Designing a minibinder against a Lar family restriction alleviation protein

The target is a Lar family restriction alleviation protein from Eubacteriales.

Target sequence: MSVKIPTICPYCGGKVIFTDSAVLYGGKSYGDIYLCTNCNASVGVHNGTRRPLGTLANSVLKLKRQEVHRVFDGWWKAQKLGHGEAYRWLAGQMKLPVHRTHIGQFDMVQCEQTIQAVYAAQTEKEAA

Starting binder sequence: NSELRYYVEMFEELLKLREKLSRQMYDIMMAIVRNPDGEENRRRIRRLRMLRQMFREAYQMMVRNVEYFLEAIERRQ

Predicted starting complex, target first:
Amino acid sequence: MSVKIPTICPYCGGKVIFTDSAVLYGGKSYGDIYLCTNCNASVGVHNGTRRPLGTLANSVLKLKRQEVHRVFDGWWKAQKLGHGEAYRWLAGQMKLPVHRTHIGQFDMVQCEQTIQAVYAAQTEKEAA
Amino acid sequence: NSELRYYVEMFEELLKLREKLSRQMYDIMMAIVRNPDGEENRRRIRRLRMLRQMFREAYQMMVRNVEYFLEAIERRQ
Repeated sequence: MSVKIPTICPYCGGKVIFTDSAVLYGGKSYGDIYLCTNCNASVGVHNGTRRPLGTLANSVLKLKRQEVHRVFDGWWKAQKLGHGEAYRWLAGQMKLPVHRTHIGQFDMVQCEQTIQAVYAAQTEKEAA
Repeated sequence: NSELRYYVEMFEELLKLREKLSRQMYDIMMAIVRNPDGEENRRRIRRLRMLRQMFREAYQMMVRNVEYFLEAIERRQ
């Protein structure tokens, strides 16, 4: 499912605008973003569109989602799973329907659960 | 070793983030001290609470990052 366009920041209640990411990165642009004008939580968009890549994230959640992608993607690619197989597995671990299993929409708790599930799976297989 | 290096790189990013959060919290605390009855203090307090929570979460990530680093070392032994 596509993510709703954010208009109010879930972290601080501030106004969310659509703007160039250069405002966050010292004048260097990495494309367009939705940005909370009060606390700087933000999210990028699909290339050439106004569709958010995920839910609005503060700086900590952005780093956490990066960690999840590194751990999860590294693991399922090493297991030679397909993308769909990997996300069906994750949906099972998270007890979510597959269509709601998107790392770009995960909060801090869901991100940590993903990492723990991957590490548990790694430990079982490395015993072989 | 790319796995161990990755954990060190993530730890470095978390250090930078915590430093930035600490500076922001300090600046807000000083702004409140300077104008204790200021109209903006309600917003400053909300932001301070938000930054405190982000700081706590970043710290938890740092601790776990070290735990994962140590587990990765043990897997190589």

All structures and outcomes here are computed rather than measured, so real binding may differ.

What does L to M at binder position 14 do, where the first helix grazes target L63? Result: The variant underperforms badly in silico, and no reliable binding arrangement emerges. The slight original contact does not explain so large an effect.

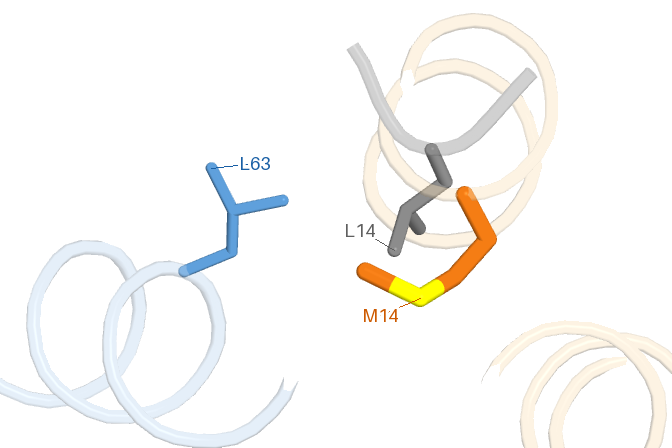
L to M at position 14 beside target L63, with the old side chain gray, the new one orange and target residues blue. Only one of the repeated predictions is pictured each time, with dashes for its possible hydrogen bonds; the text goes by what most predictions agree on, which may be fewer bonds.

How about M to E at position 54, on the second helix, where methionine rests against target N58 and V60? Result: The modelled interface improves greatly, and this becomes the working design. E54 keeps those contacts and hydrogen bonds to the backbone of target S59 and V60. Its carboxylate probably caps the start of that target helix, where backbone NH groups need partners.

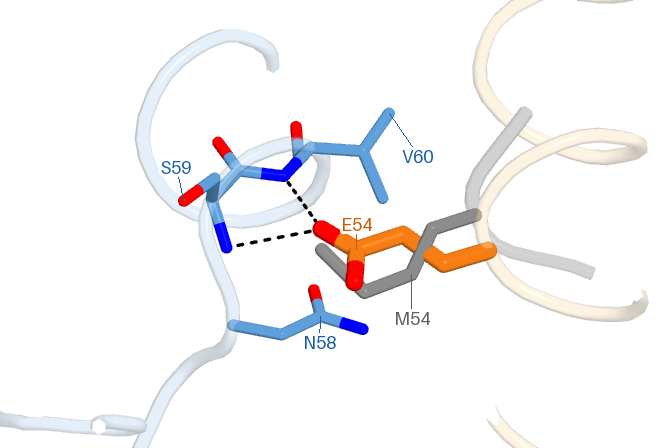
M to E at position 54, with target N58, S59 and V60.

Next, what of Y to F at position 6 with R to E at 64? Y6 touches target R70, and R64 forms a salt bridge with target E112. Result: The pair is computed to be very unfavorable. The binder shifts, bringing F6 against target E67, V71, I115 and Y119, while E64 has no lasting contact. Repulsion from E112 may contribute, though neither substitution is tested alone.

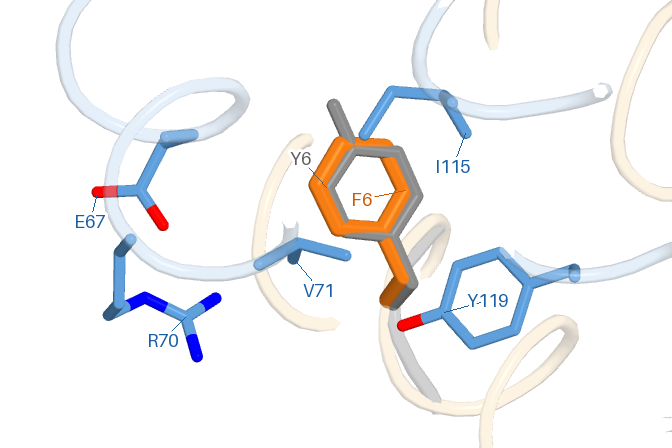
Y to F at position 6, the old binder overlaid on the new pose, with target E67, R70, V71, I115 and Y119.

What follows from Y to F at position 7 and R to Q at 64, which reach target Y119 by a hydrogen bond and E112 by a salt bridge, respectively? Result: The variant comes out far behind in the prediction, with no dependable placement. The groups making those bonds are gone, and either loss could matter.

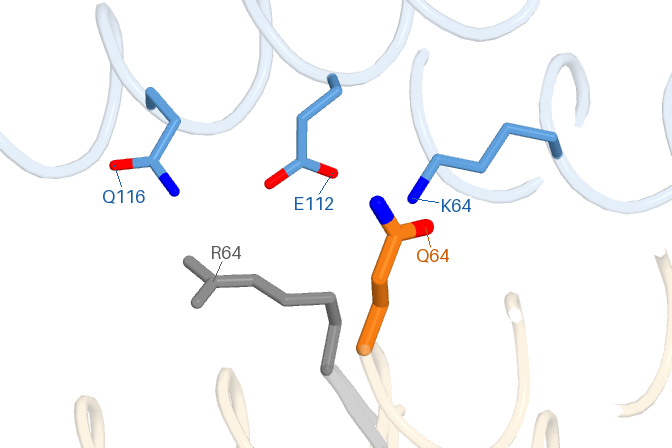
R to Q at position 64, with target K64, E112 and Q116.

And L to V at position 17 with E to V at 57? L17, on the first helix, meets target S59 and V60, while E57, on the second, meets V60 and M108. Result: The modelled interface deteriorates sharply. V57 keeps its partners, but V17 reaches only S59. Valine may be too short there, or its low helix propensity may hurt at either site.

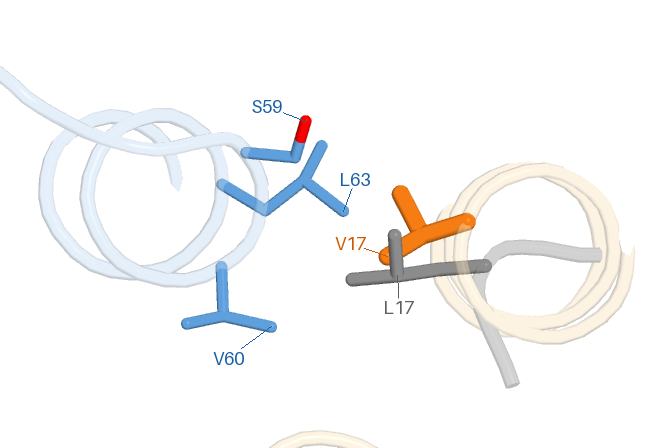
L to V at position 17, with target S59, V60 and L63.

How does L to I at position 17 fare with M to A at 61, where methionine lies across target L63, K64 and E67? Result: This variant underperforms in silico. I17 keeps leucine's contacts with target S59 and V60, but A61 makes no lasting contact, so the shortening at 61 is the likelier cause.

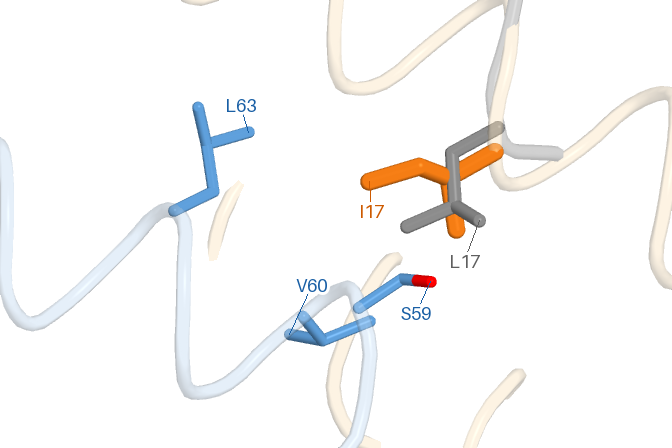
L to I at position 17, with target S59, V60 and L63.

What does L to Y at position 17 do on its own, against target S59 and V60? Result: It is predicted to diminish binding greatly, and the complex becomes uncertain. The aromatic ring is probably too bulky for this spot.

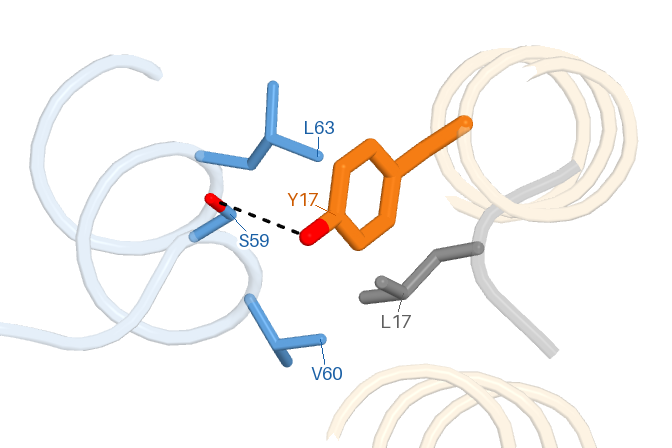
L to Y at position 17, with target S59, V60 and L63.

What about E to Q at position 54, whose glutamate bonds to the backbone of target S59 and V60? Result: The substitution is computed to be strongly unfavorable. Q54 still touches target N58 and V60, but the hydrogen bonds vanish. Since the shapes are so alike, the charged carboxylate seems to be what counts.

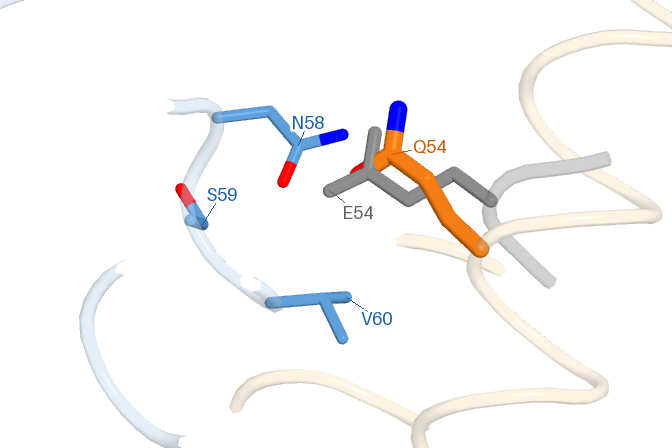
E to Q at position 54, with target N58, S59 and V60.

What happens with E to M at position 3 and A to Q at 58, which only brush target R70 and V60, respectively? Result: The variant comes out behind in the prediction. Q58 remains marginal, while M3 meets target Q116 and Y119 as the binder moves. Binder Y7 loses its bond to Y119, so the new contacts may come at the expense of better ones.

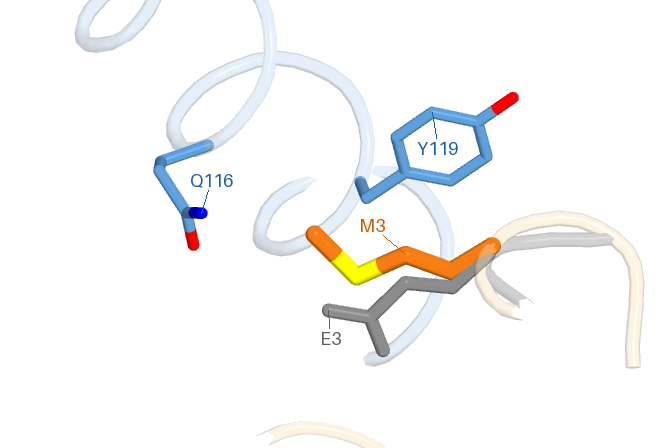
E to M at position 3, the old binder overlaid on the new pose, with target Q116 and Y119.

How do Y to Q at position 6 and E to R at 54 fare? Y6 leans on target R70, and E54 bonds to the backbone of target S59 and V60. Result: The pair underperforms severely in silico, without a credible docked arrangement. Arginine's positive charge should suit those NH groups poorly, though losing the ring at 6 may also count.

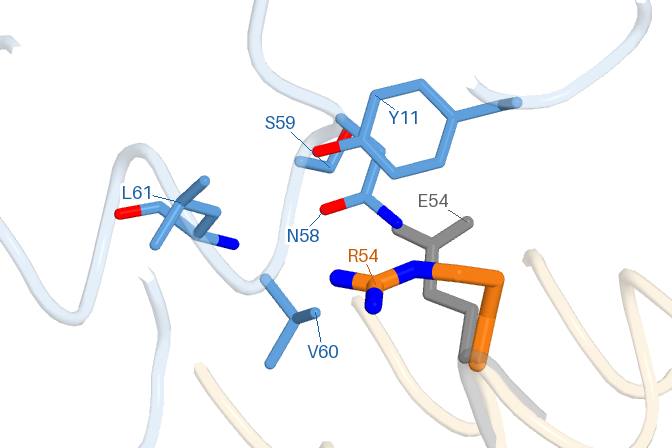
E to R at position 54, the variant overlaid on the earlier pose, with target Y11, N58, S59, V60 and L61.

What of Y to E at binder position 59, a second-helix site with no lasting target contact? Result: The prediction is essentially unchanged. E59 also stays clear of the target, which probably explains the tolerance.

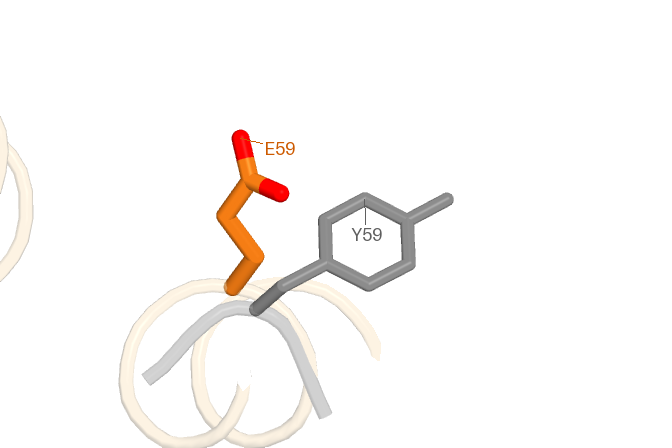
Y to E at position 59, with no target residue near enough to draw.

And E to S at position 13, where the first helix touches target L63? Result: The variant comes out about level in the prediction. Serine still reaches L63, suggesting that glutamate's length and charge add little.

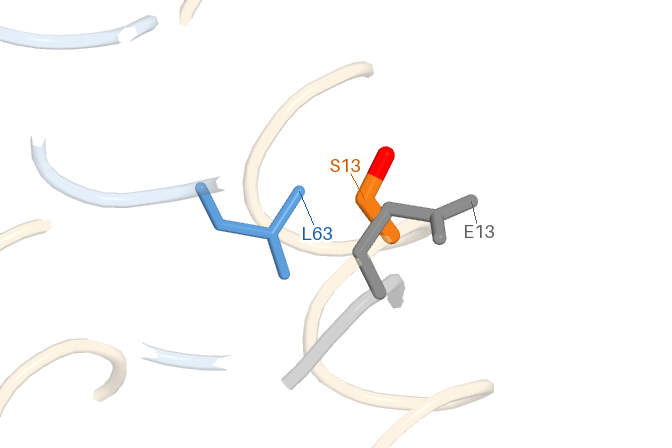
E to S at position 13, with target L63.

What does M to L do at position 10, another first-helix contact with target L63? Result: It is predicted to boost binding and joins E54 in the working design. L10 touches both L63 and E67 of the target, and the backbone of binder S2 gains a hydrogen bond to target R70. The less flexible leucine may seat this helix better.

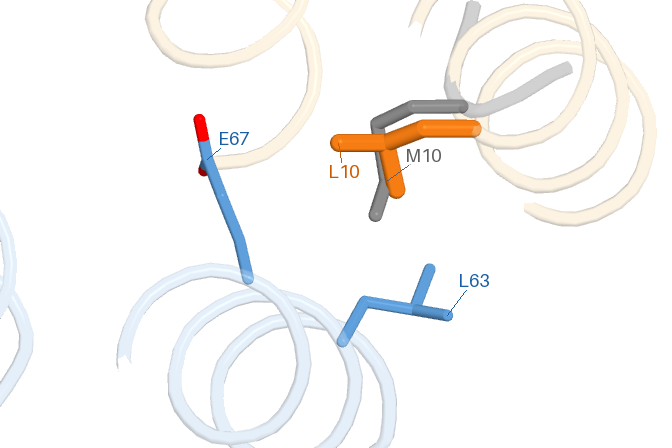
M to L at position 10, with target L63 and E67.

How about L to I at position 10 with M to V at 61? L10 contacts target L63 and E67, and M61 contacts L63 and K64. Result: The modelled interface deteriorates markedly. I10 loses steady contact and V61 keeps only K64. Side chains that branch next to the backbone may lack the reach needed at one or both sites.

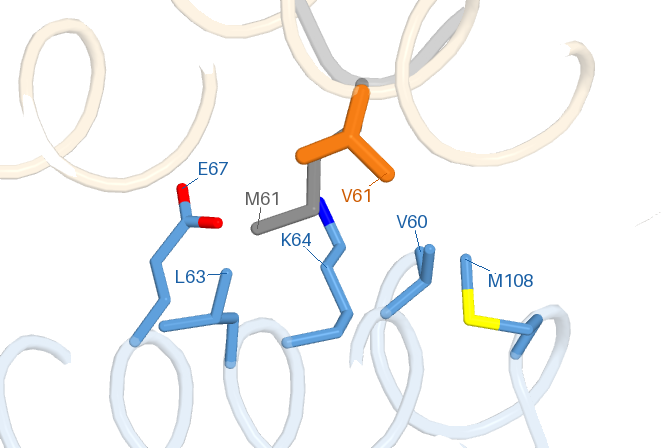
M to V at position 61, with target V60, L63, K64, E67 and M108.

What comes of pairing Y to F at position 6 with L to I at 17? Y6 now lies against target E67 and R70, and L17 against S59 and V60. Result: The computed outcome is much the same. F6 keeps its partners, and I17 trades V60 for L63. The hydroxyl at 6 appears dispensable, and isoleucine seems an acceptable fit at 17.

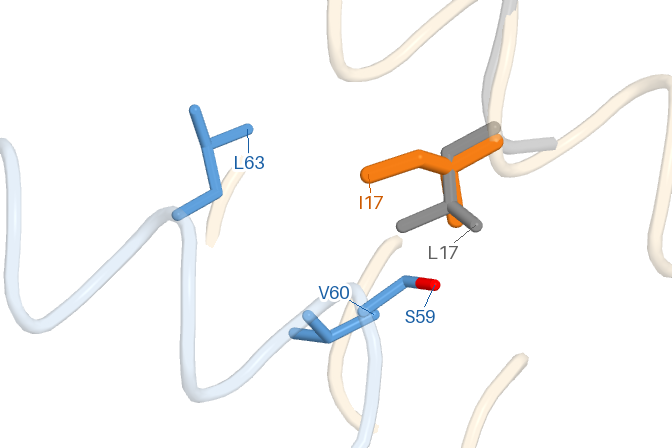
L to I at position 17, with target S59, V60 and L63.

What if Y to F at position 6 accompanies Y to R at 7? Y6 touches target E67 and R70, while Y7 hydrogen bonds to target Y119. Result: The variant outperforms the working design in silico, and both substitutions are kept. F6 holds the same contacts, while R7 retains the Y119 bond and adds a salt bridge to E67. That charge pairing plausibly explains the gain, although R7 is never tested alone.

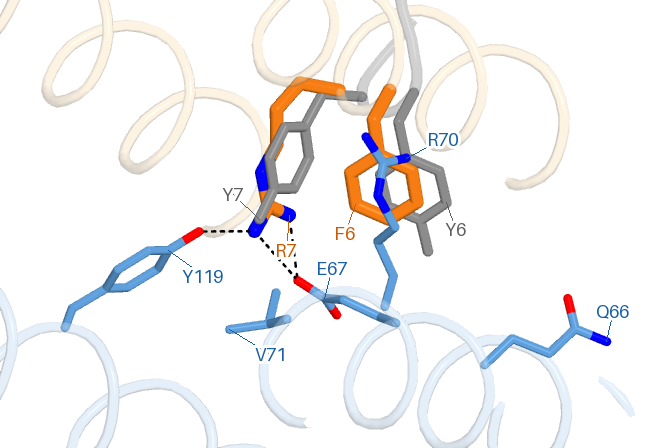
Y to R at position 7 and Y to F at 6, with target Q66, E67, R70, V71 and Y119.

What does E to K at position 13 do, beside target L63? Result: The modelled interface holds steady. K13 also touches L63, again suggesting that charge matters little here.

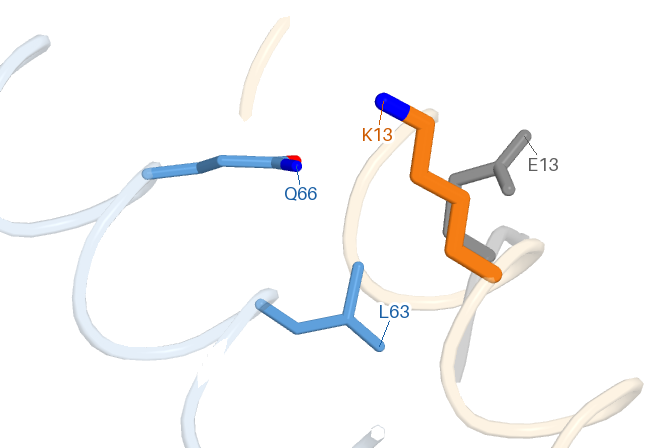
E to K at position 13, with target L63 and Q66.

And Y to A at position 26 with A to D at 72, neither in steady contact with the target? Result: Predicted binding hardly moves. Both sites remain off the interface, and a new salt bridge between binder E3 and target R70 brings no evident benefit.

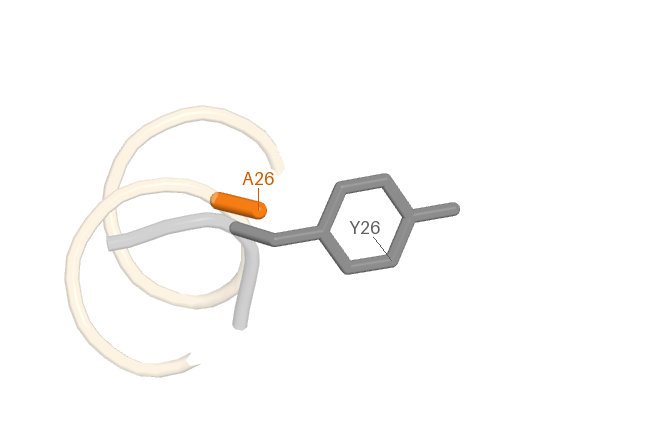
Y to A at position 26, with no target residue near enough to draw.

The best design overall carries Y to F at position 6, Y to R at 7, M to L at 10 and M to E at 54. It comes out far ahead of the start, with a confidently modelled interface.

Final binder sequence: NSELRFRVELFEELLKLREKLSRQMYDIMMAIVRNPDGEENRRRIRRLRMLRQEFREAYQMMVRNVEYFLEAIERRQ

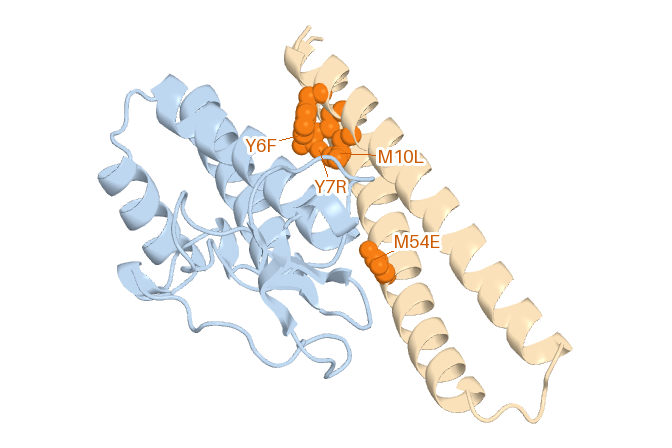
The final complex, with the target pale blue, the binder pale orange and side chains that differ from the start as orange spheres.

What does this target want from a binder? The predictions most clearly favor glutamate at binder position 54, bonding to the backbone of target S59 and V60. Along the target helix that follows, they favor leucine at 10 and 14, leucine or isoleucine at 17, and an aromatic ring at 6. Arginine at 7 appears to suit target E67 and Y119. Evidence from paired substitutions supports keeping the long methionine at 61 and the arginine at 64 that meets target E112. Binder M50, E57 and Y68 also contact the target but are never varied alone.

The predictions disfavor glutamine or methionine at 54, methionine at 14 and tyrosine at 17. Less certainly, they argue against shortening 61, placing isoleucine at 10 or removing the positive charge at 64. Binder positions 13, 26, 59 and 72 tolerate the substitutions tried.